The target was a peptidyl-prolyl cis-trans isomerase, or one domain of it, an enzyme that speeds the rotation of peptide bonds preceding proline.

Target sequence: MSVQLPTATGSFGDKPEISFPTPNAPEGLQVEVLEQGTGDTVEVGQTIVVNYLGQSWGGGVFDNSWDRGQTISFPIGVGMVIGGWDEGLPGKQIGSRVLLSIPPELGYGPRGVPQAGIGPNATLVFVVDIVGVE

The starting binder was an antibody Fv, numbered here sequentially along each chain: VH: QVQLQQSGGGLVQPGGSMKIFCAASGFKGAFIFSDWVRQSPEKGLEWVAEIVLVITKLETYYAESVKGRFTITRDDSKSRMSLQMNSLRAEDTGIYYCSGSRDLKEYWGQGTTVTVSS VL: DIQLTQTPLSLPVSLGDQASISCRSSQSLVDDNGNNNVHWYLQKPGQSPKLLIYKASTRYSGVPDRFSGSGSGTDFTLKISSVEAEDLGVYFCSQWSYPMTFGGGTKLEIK

Structure prediction before any mutation:
């Protein structure tokens, strides 16, 4: 069976709604560029600026930047974010909308963050808009 | 092989301070530190503190009994988690365990004894 | 805070016996995804706790089939179908939401 990834509504800049194709998440990190940007390529160590929405596979949204009304910025590829972001975002162009299916070993592992709605060994799905570099 | 090695601990007077450490080794790549848990005959296992990287924010959580006195930190460059303990009390006496995970496996350190006594 | 009450406090057995340990929560442990946020540990003498069961009924990697967990909501049970010498020690239930809490423990020991 081929890997089936979630779809997301809207375009770069819009708060997405994620639709899951099956109840079972794929294994391993899955990265899909939903909308290809035209800016410079993100390199490890750069401070990037993003909008994002995250939810558990088949579950609810646990965090997003749109409801807070502001982007976040951080150095990428250096352990300042979860492993799935550090592995999935370098090499993407600024202006891209990226979908990440993040296995628990690159997310929150067996412990999870139950108080935030992230259970043990949860697969996470993110839509990340790479807005810029600082 | 992956292991958590704890260090620090020992005897300290009430009101004193102490820092204990948890170092992860035996792997290539990242280790996810999560918690400190202590154990005493009187209270059994008692959760003390959690550290978790939520997206870009390093969030910390503390048991009410230690809030304001204890500080959990981690240094990913050294694969190390630490617990700074201030204003120590006799009821803080116990064996302190660190915990975390890698590749979906949970690891606990060997335990470090902290004794708060006059 | 969520209180977890274990019974019994001490469980004397003969090798080969079935053992059953109860964990009762002060409030429902069902999370937003329908999973039960209760987990079981074994602490053998002189060792740190080791995870046995998570999400009420899922065996952790390497845990023998003789261990099983069940229950939902507020009442949970750990069963050992045939006790072996290596199973002796103290069993704890736990829930992992803030603040994380543990049951008082059940000592499994030889009669």
């Amino acid at each position: 069976m081929s890997v089936q990834l979630p779809t997301a509504t809207g375009s770069f800049g819009d708060k997405p709604e994620i639709s899951f194709p099956t109840p079972n998440a794929p294994e391993g990190l899955q990265v899909e560029v939903l909308e290809q940007g035209t800016g410079d390529t993100v390199e490890v160590g750069q401070t990037i600026v993003v909008n994002y929405l995250g939810q558990s596979w088949g579950g609810g949204v646990f965090d997003n930047s749109w409801d807070r009304g502001q982007t976040i910025s951080f150095p990428i590829g250096v352990g300042m974010v979860i492993g799935g972001w550090d592995e999935g975002l370098p090499g993407k162009q600024i202006g891209s909308r990226v979908l990440l299916s993040i296995p628990p070993e690159l997310g929150y592992g067996p412990r999870g963050v139950p108080q935030a709605g992230i259970g043990p060994n949860a697969t996470l799905v993110f839509v990340v808009d790479i807005v810029g570099v600082e | 092989q992956v292991q958590l090695q704890q260090s620090g601990g020992g005897l300290v007077q009430p009101g004193g301070s102490m820092k204990i450490f948890c170092a992860a080794s035996g792997f290539k790549g990242a280790f996810i530190f999560s918690d400190w848990v202590r154990q005493s005959p009187e209270k059994g296992l008692e959760w003390v503190a959690e550290i978790v990287l939520v997206i870009t924010k390093l969030e910390t959580y503390y048991a009410e009994s230690v809030k304001g006195r204890f500080t959990i930190t981690r240094d990913d460059s050294k694969s190390r988690m630490s617990l700074q303990m201030n204003s120590l009390r006799a009821e803080d006496t116990g064996i302190y365990y660190c915990s975390g995970s890698r590749d979906l496996k949970e690891y606990w350190g060997q335990g470090t004894t902290v004794t708060v006594s006059s | 805070d969520i209180q977890l009450t274990q019974t019994p406090l001490s469980l004397p057995v003969s090798l080969g016996d079935q053992a059953s340990i109860s964990c009762r929560s002060s409030q429902s442990l069902v999370d937003d995804n329908g999973n039960n946020n209760v987990h079981w540990y074994l602490q053998k003498p002189g060792q740190s706790p080791k995870l046995l069961i998570y999400k009420a009924s899922t065996r952790y990697s390497g845990v023998p089939d003789r261990f099983s967990g069940s229950g939902s909501g507020t009442d949970f049970t750990l069963k050992i179908s045939s006790v072996e010498a290596e199973d002796l020690g103290v069993y704890f239930c736990s829930q992992w939401s803030y603040p994380m809490t543990f049951g008082g423990g059940t000592k499994l020991e030889i009669k």

The site combined a hydrophobic pocket, lined by target Y52, F74, V81, W85, Y108 and F126, with a neighbouring loop bearing P110, R111 and Q115. Heavy-chain CDR-H2 reached into the pocket, while heavy-chain D35 and E50 formed salt bridges with target R111 and light-chain W96 packed against it. Every structure and binding effect described here was a computed prediction, not a measurement.

## Step 1: heavy-chain 53 and 103, light-chain 98

What heavy-chain L53Q and D103E with light-chain Y98H produced was weaker predicted binding. Heavy-chain L53 had packed on target V81 and made a backbone hydrogen bond to Y108; glutamine traded these for a hydrogen bond to the target M80 backbone. The other replacements kept their predecessors' contacts, so the polar side chain at 53 was a plausible, though unisolated, cause.

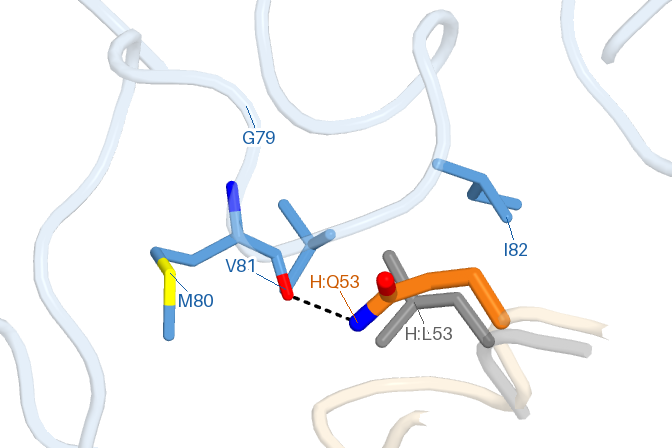
Heavy-chain L53Q near target M80 and V81, with the old side chain gray, the new one orange and target residues blue. Here and below, any dashes link polar atoms that lie close in one sampled model; some don't hold up in repeat predictions, and the text doesn't count them.

## Step 2: heavy-chain 35 and 55, light-chain 98

Heavy-chain D35E and I55F with light-chain Y98M lowered predicted affinity sharply. Heavy-chain E35 retained the salt bridge to target R111, but F55 lost isoleucine's packing on target W85 and lay against D63. Light-chain M98 only grazed target Q115, and light-chain W96 lost its backbone hydrogen bond to R111. The ring may have fitted the pocket poorly, though any of the replacements could have contributed.

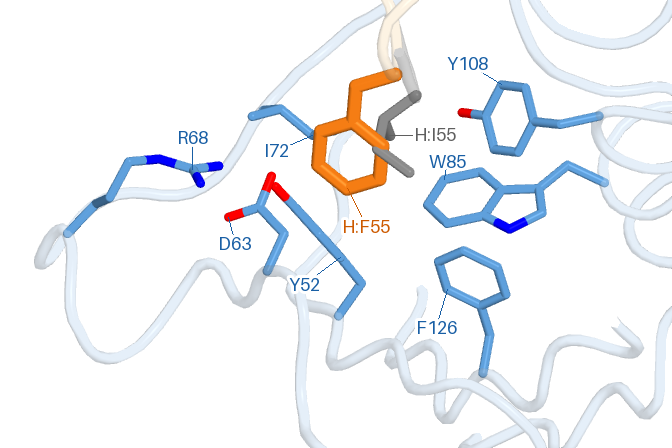
Heavy-chain I55F among target Y52, D63, W85 and F126.

## Step 3: heavy-chain 52

With heavy-chain V52H, the binder ended up binding worse in the prediction. Valine had packed on target Y108, whereas histidine rested on V113. Heavy-chain L53 also lost target V81, and heavy-chain E50 its hydrogen bond to Q115, suggesting that the larger, more polar ring unsettled CDR-H2.

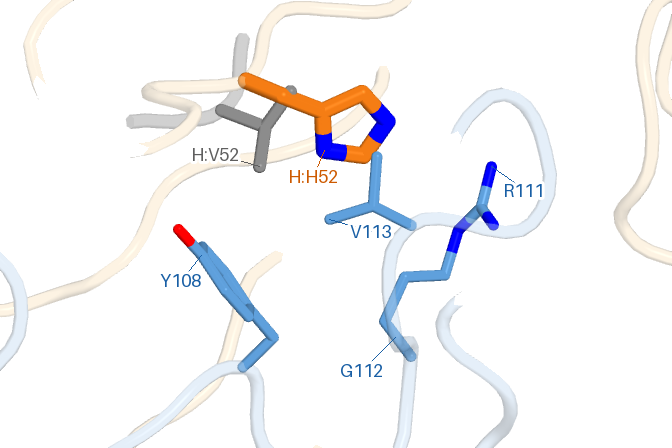
Heavy-chain V52H beside target Y108 and V113.

## Step 4: heavy-chain 55

The heavy-chain I55S variant, modelled with the target, was seemingly a far weaker binder. Isoleucine had packed on target Y52, W85 and F126; serine instead hydrogen-bonded to Y52 and D63. Polar bonds apparently could not repay the loss of nonpolar surface in an aromatic pocket.

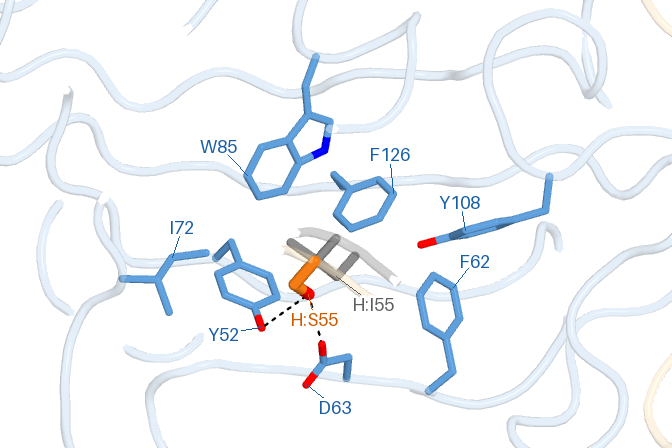
Heavy-chain I55S among target Y52, D63, W85 and F126.

## Step 5: heavy-chain 54, light-chain 58

What heavy-chain V54I with light-chain T58E produced was tighter predicted binding. Heavy-chain V54 had brushed target Y108, and the longer isoleucine also reached V113. Light-chain 58 had no steady target contact before or after. Extra nonpolar contact may have helped, but these faint changes did not clearly explain the gain. Both replacements entered the working design.

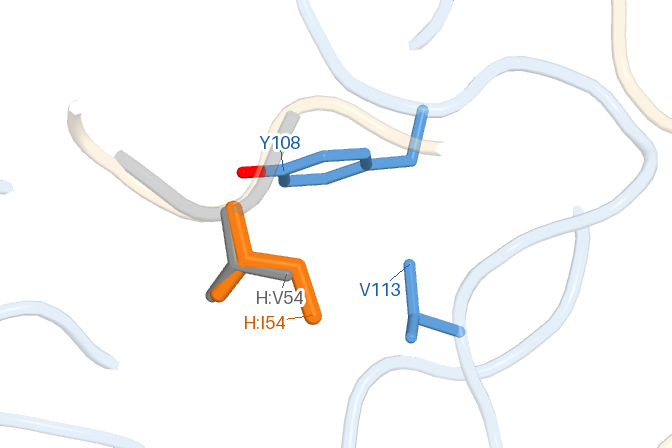
Heavy-chain V54I beside target Y108 and V113.

## Step 6: heavy-chain 53, 56 and 103

Heavy-chain L53Q, T56Y and D103A together lowered predicted affinity. On the heavy chain, Y56 added target I72 to threonine's contact with F74, and A103 merely brushed target E105. Heavy-chain Q53 kept the backbone bond to target Y108 this time, yet again exchanged V81 packing for a bond to the M80 backbone. The repeat hinted that leucine suited this spot better.

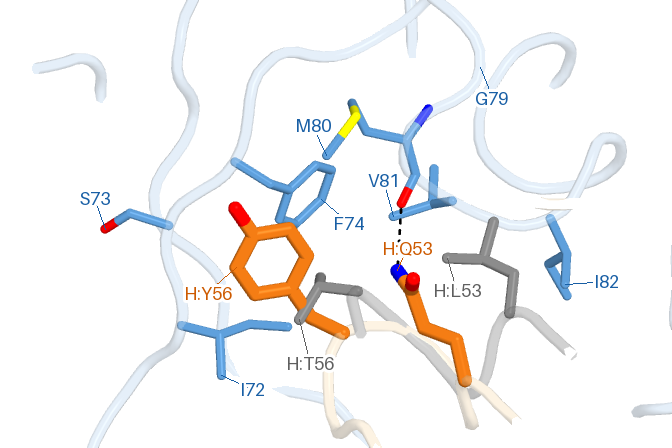
Heavy-chain L53Q and T56Y near target I72, F74, M80 and V81.

## Step 7: heavy-chain 54, light-chain 96 and 98

With heavy-chain I54P and light-chain W96Y and Y98R, the binder ended up with far worse predicted binding. Light-chain Y96 still touched target R111 but lost tryptophan's backbone bond there and its packing on P110 and P120. Light-chain R98 only skimmed target Q115. Heavy-chain P54 faced target M80 and V81 instead of Y108 and V113, and heavy-chain I55 lost its backbone bond to Y108. With both chains disturbed, the blame could not be apportioned.

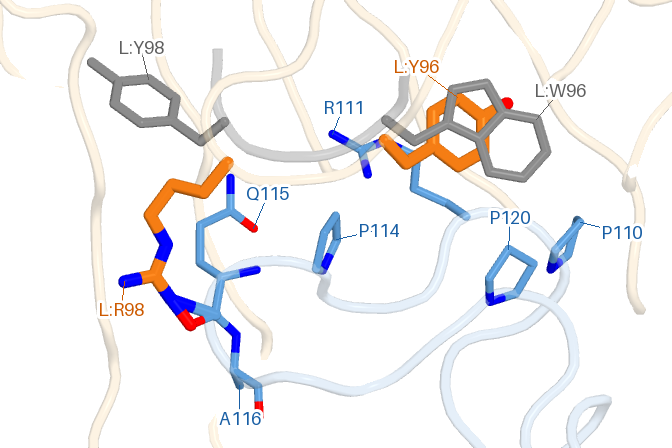
Light-chain W96Y and Y98R near target P110, R111, Q115 and P120.

## Step 8: heavy-chain 32

The modelled heavy-chain I32P variant was seemingly a much weaker binder. Isoleucine had only grazed target G107, and proline made no steady contact. However, target R111 lost its salt bridge to heavy-chain E50 and its backbone bond with light-chain W96, while gaining heavy-chain S99 and E106 as partners. Proline's restricted backbone may have reshaped CDR-H1 and the arginine's surroundings.

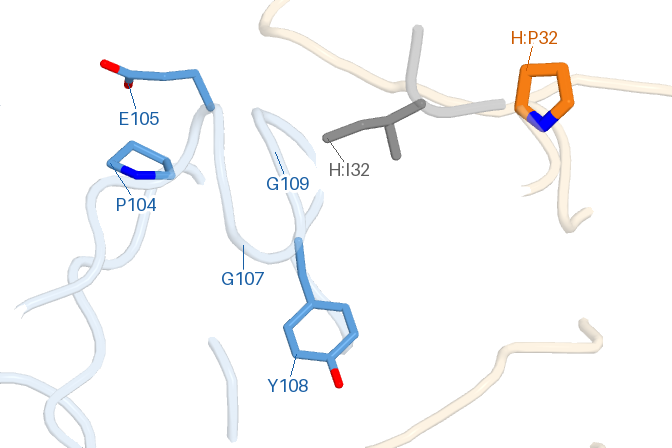
Heavy-chain I32P near target G107 and Y108.

## Step 9: light-chain 97

What light-chain S97D produced was essentially unaltered predicted binding. Serine had lightly touched target P114 and Q115; aspartate packed on P114 and hydrogen-bonded to the Q115 backbone. The cost of stripping water from a carboxylate may have cancelled that benefit. The working design kept serine.

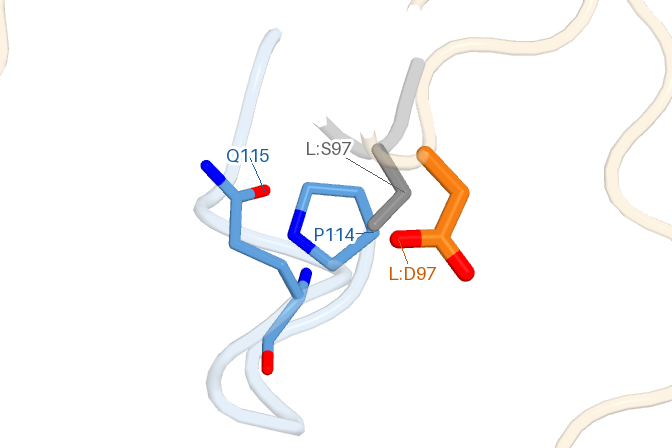
Light-chain S97D beside target P114 and Q115.

## Step 10: heavy-chain 55, 101 and 103

Heavy-chain I55P, S101D and D103K together raised predicted affinity, and all were carried forward. Heavy-chain P55 held target Y52 and W85 but gave up F126 and the backbone bond to Y108. Heavy-chain D101 lost serine's packing on target P110 and brushed R111, while heavy-chain K103 came to graze target E105, so each new charge lay near an opposite one. The pose also shifted: heavy-chain A30 gained a backbone bond with target G79 and packed on M80, and heavy-chain I32 met target I82.

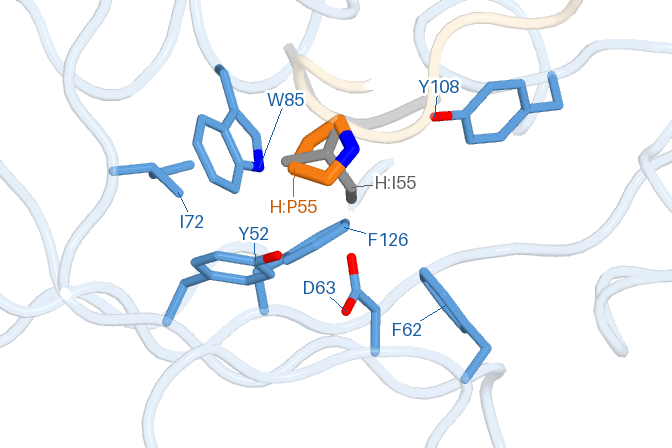
Heavy-chain I55P among target Y52, W85, Y108 and F126.

## Step 11: heavy-chain 55

With the reversion heavy-chain P55I, the binder was expected to bind about as well as before. Isoleucine recovered target F126 and the Y108 backbone bond, while CDR-H1 contacts were reshuffled. Either compact nonpolar residue seemed to serve, which pointed to heavy-chain S101D, D103K or both as the source of the previous gain. Proline stayed.

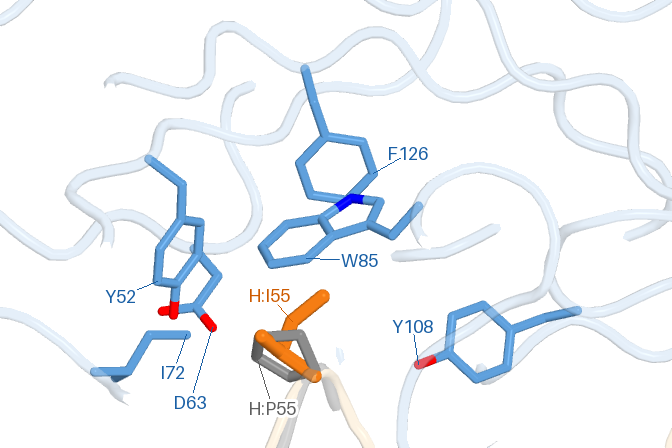
Heavy-chain P55I among target Y52, W85, Y108 and F126.

## Step 12: light-chain 33 and 37

The light-chain N33H and N37M variant, modelled in the complex, was seemingly a weaker binder. Light-chain H33 preserved the bond to the target N121 backbone, but M37 exchanged asparagine's hydrogen bond to N121 for packing on target P110. Heavy-chain L104 lost P110 in turn. Methionine may have displaced a useful contact while removing a polar one, though it was not tested alone.

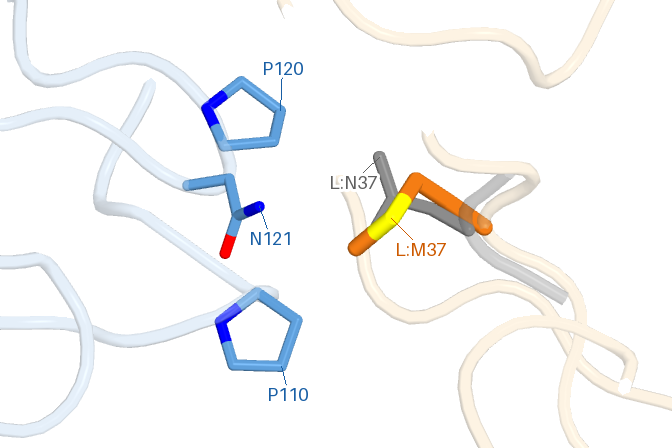
Light-chain N37M near target P110, P120 and N121.

## Step 13: heavy-chain 104

What heavy-chain L104F produced was tighter predicted binding, and it joined the working design. Both side chains packed on target P110, but a flat aromatic face often suits a proline ring especially well. Indirect changes may also have counted: heavy-chain T56 reached target I72, heavy-chain R102 formed a salt bridge with target D86, and heavy-chain K105 no longer sat near the like charge of target R111.

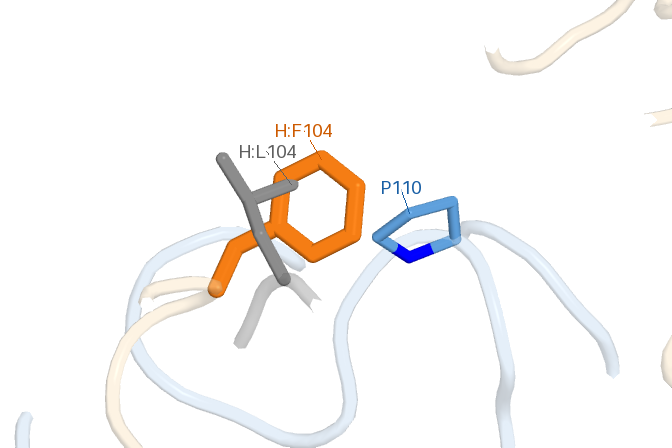
Heavy-chain L104F beside target P110.

## Step 14: heavy-chain 29 and 30

Heavy-chain G29K with A30D lowered predicted affinity greatly. Like glycine, heavy-chain K29 only skimmed target V78, G79 and M80. Heavy-chain D30 lost alanine's backbone bond with target G79 and its packing on M80, and heavy-chain R102 also lost G79. This uncharged target loop probably favored small, neutral neighbours that allowed the backbones to meet.

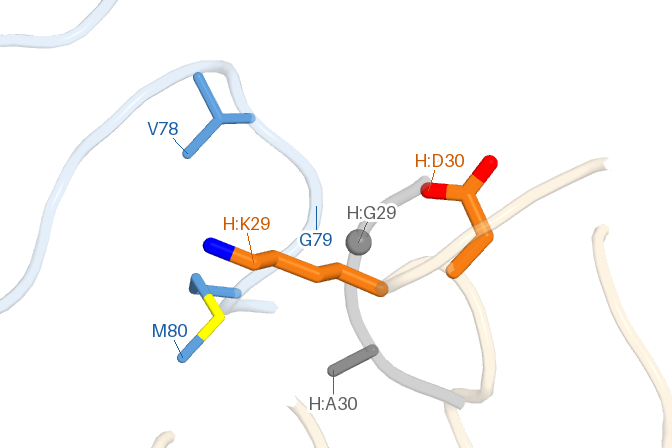
Heavy-chain G29K and A30D beside target V78, G79 and M80.

## Step 15: heavy-chain 102, light-chain 97

With heavy-chain R102K and light-chain S97T, the binder ended up with about the same predicted binding. Heavy-chain K102 kept arginine's contacts with target G79 but lost the V81 backbone bond and the D86 salt bridge, so these appeared dispensable. Light-chain T97 brushed target P114 as serine had. Neither replacement was kept.

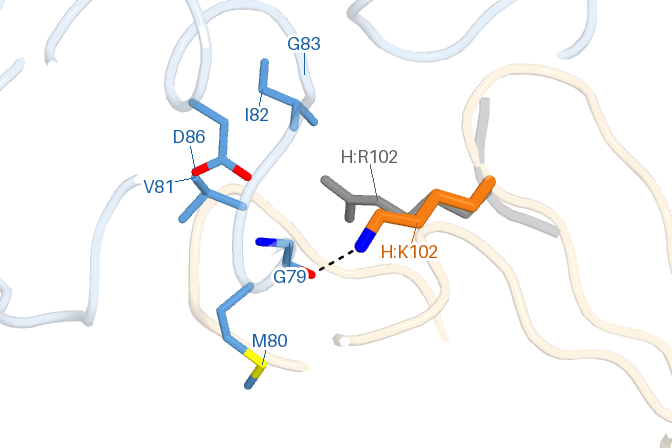
Heavy-chain R102K near target G79, V81 and D86.

## Step 16: heavy-chain 104, light-chain 54

The variant with heavy-chain F104I and light-chain Y54I was, as modelled, a far weaker binder. Both aromatic rings had packed on target P110. Heavy-chain I104 still did, but light-chain I54, a framework residue, had no steady target contact. The result fitted a preference for rings around this proline, without showing which replacement cost more.

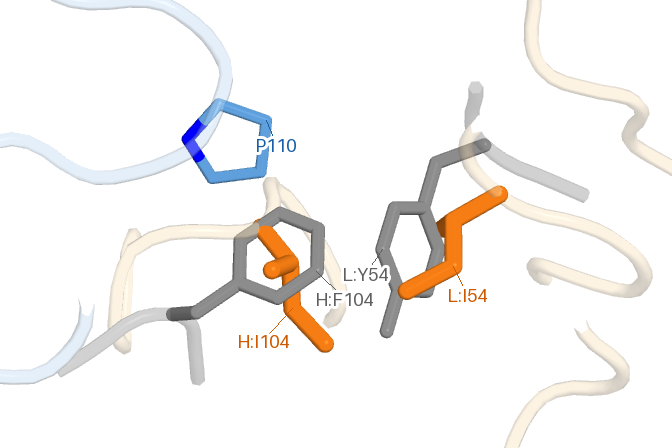
Heavy-chain F104I and light-chain Y54I around target P110.

## Step 17: light-chain 37 and 98

What light-chain N37E with Y98W produced was much the same predicted binding. Light-chain E37 retained asparagine's packing on target P120 and hydrogen bond to N121, and light-chain W98 rested on target Q115 as tyrosine had. Preserving those roles apparently sufficed, and the working design stayed unchanged.

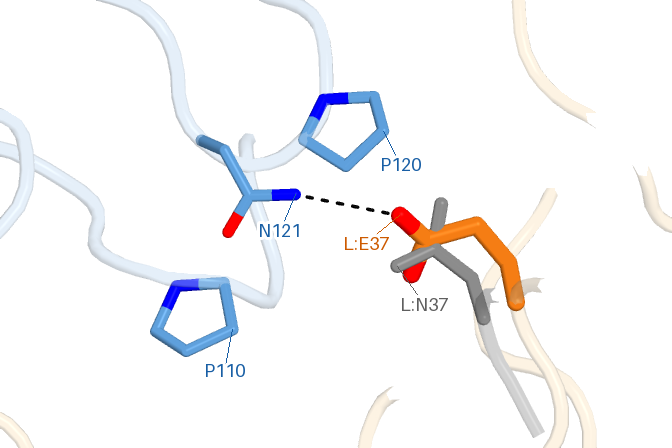
Light-chain N37E near target P110, P120 and N121.

## The resulting design

The best design was the one reached in step 13, carrying heavy-chain V54I, I55P, S101D, D103K and L104F with light-chain T58E. It was predicted to bind far better than the start, through a confidently modelled interface in which heavy-chain K103 formed a salt bridge with target E87.

Final sequence: VH: QVQLQQSGGGLVQPGGSMKIFCAASGFKGAFIFSDWVRQSPEKGLEWVAEIVLIPTKLETYYAESVKGRFTITRDDSKSRMSLQMNSLRAEDTGIYYCSGDRKFKEYWGQGTTVTVSS VL: DIQLTQTPLSLPVSLGDQASISCRSSQSLVDDNGNNNVHWYLQKPGQSPKLLIYKASERYSGVPDRFSGSGSGTDFTLKISSVEAEDLGVYFCSQWSYPMTFGGGTKLEIK

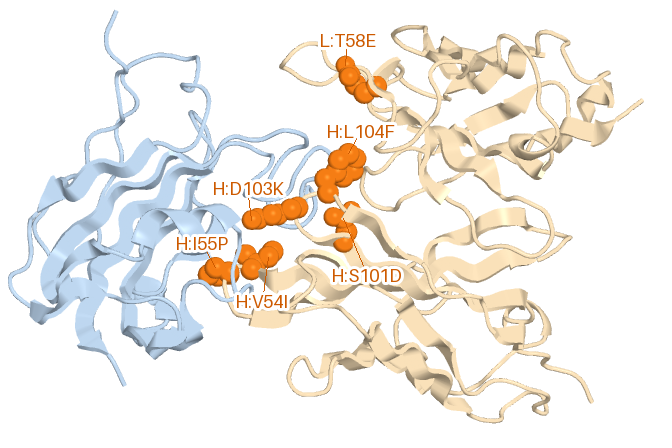
The whole final complex, with the target pale blue, the binder pale orange and side chains that differ from the start as orange spheres.

## What the target favored

In the pocket, the predictions favored compact nonpolar side chains: proline or isoleucine at heavy-chain 55 against target Y52 and W85, valine at heavy-chain 52 against Y108 and, less certainly, leucine at heavy-chain 53 and isoleucine at 54. Target P110 was best served by aromatic rings at heavy-chain 104 and light-chain 54. Target R111 sat between the acids heavy-chain D35 and E50, with light-chain W96 alongside. The pairing of aspartate at heavy-chain 101 with lysine at 103 was also favored, as were small residues at heavy-chain 29 and 30 and a hydrogen-bonding partner for target N121 at light-chain 37.

The clearest things to avoid were serine at heavy-chain 55, histidine at 52 and proline at 32. Combined replacements also argued against phenylalanine at heavy-chain 55, glutamine at 53 and charges at 29 and 30. New hydrogen bonds did not by themselves improve predicted binding, and designs that traded nonpolar packing for them fared worse.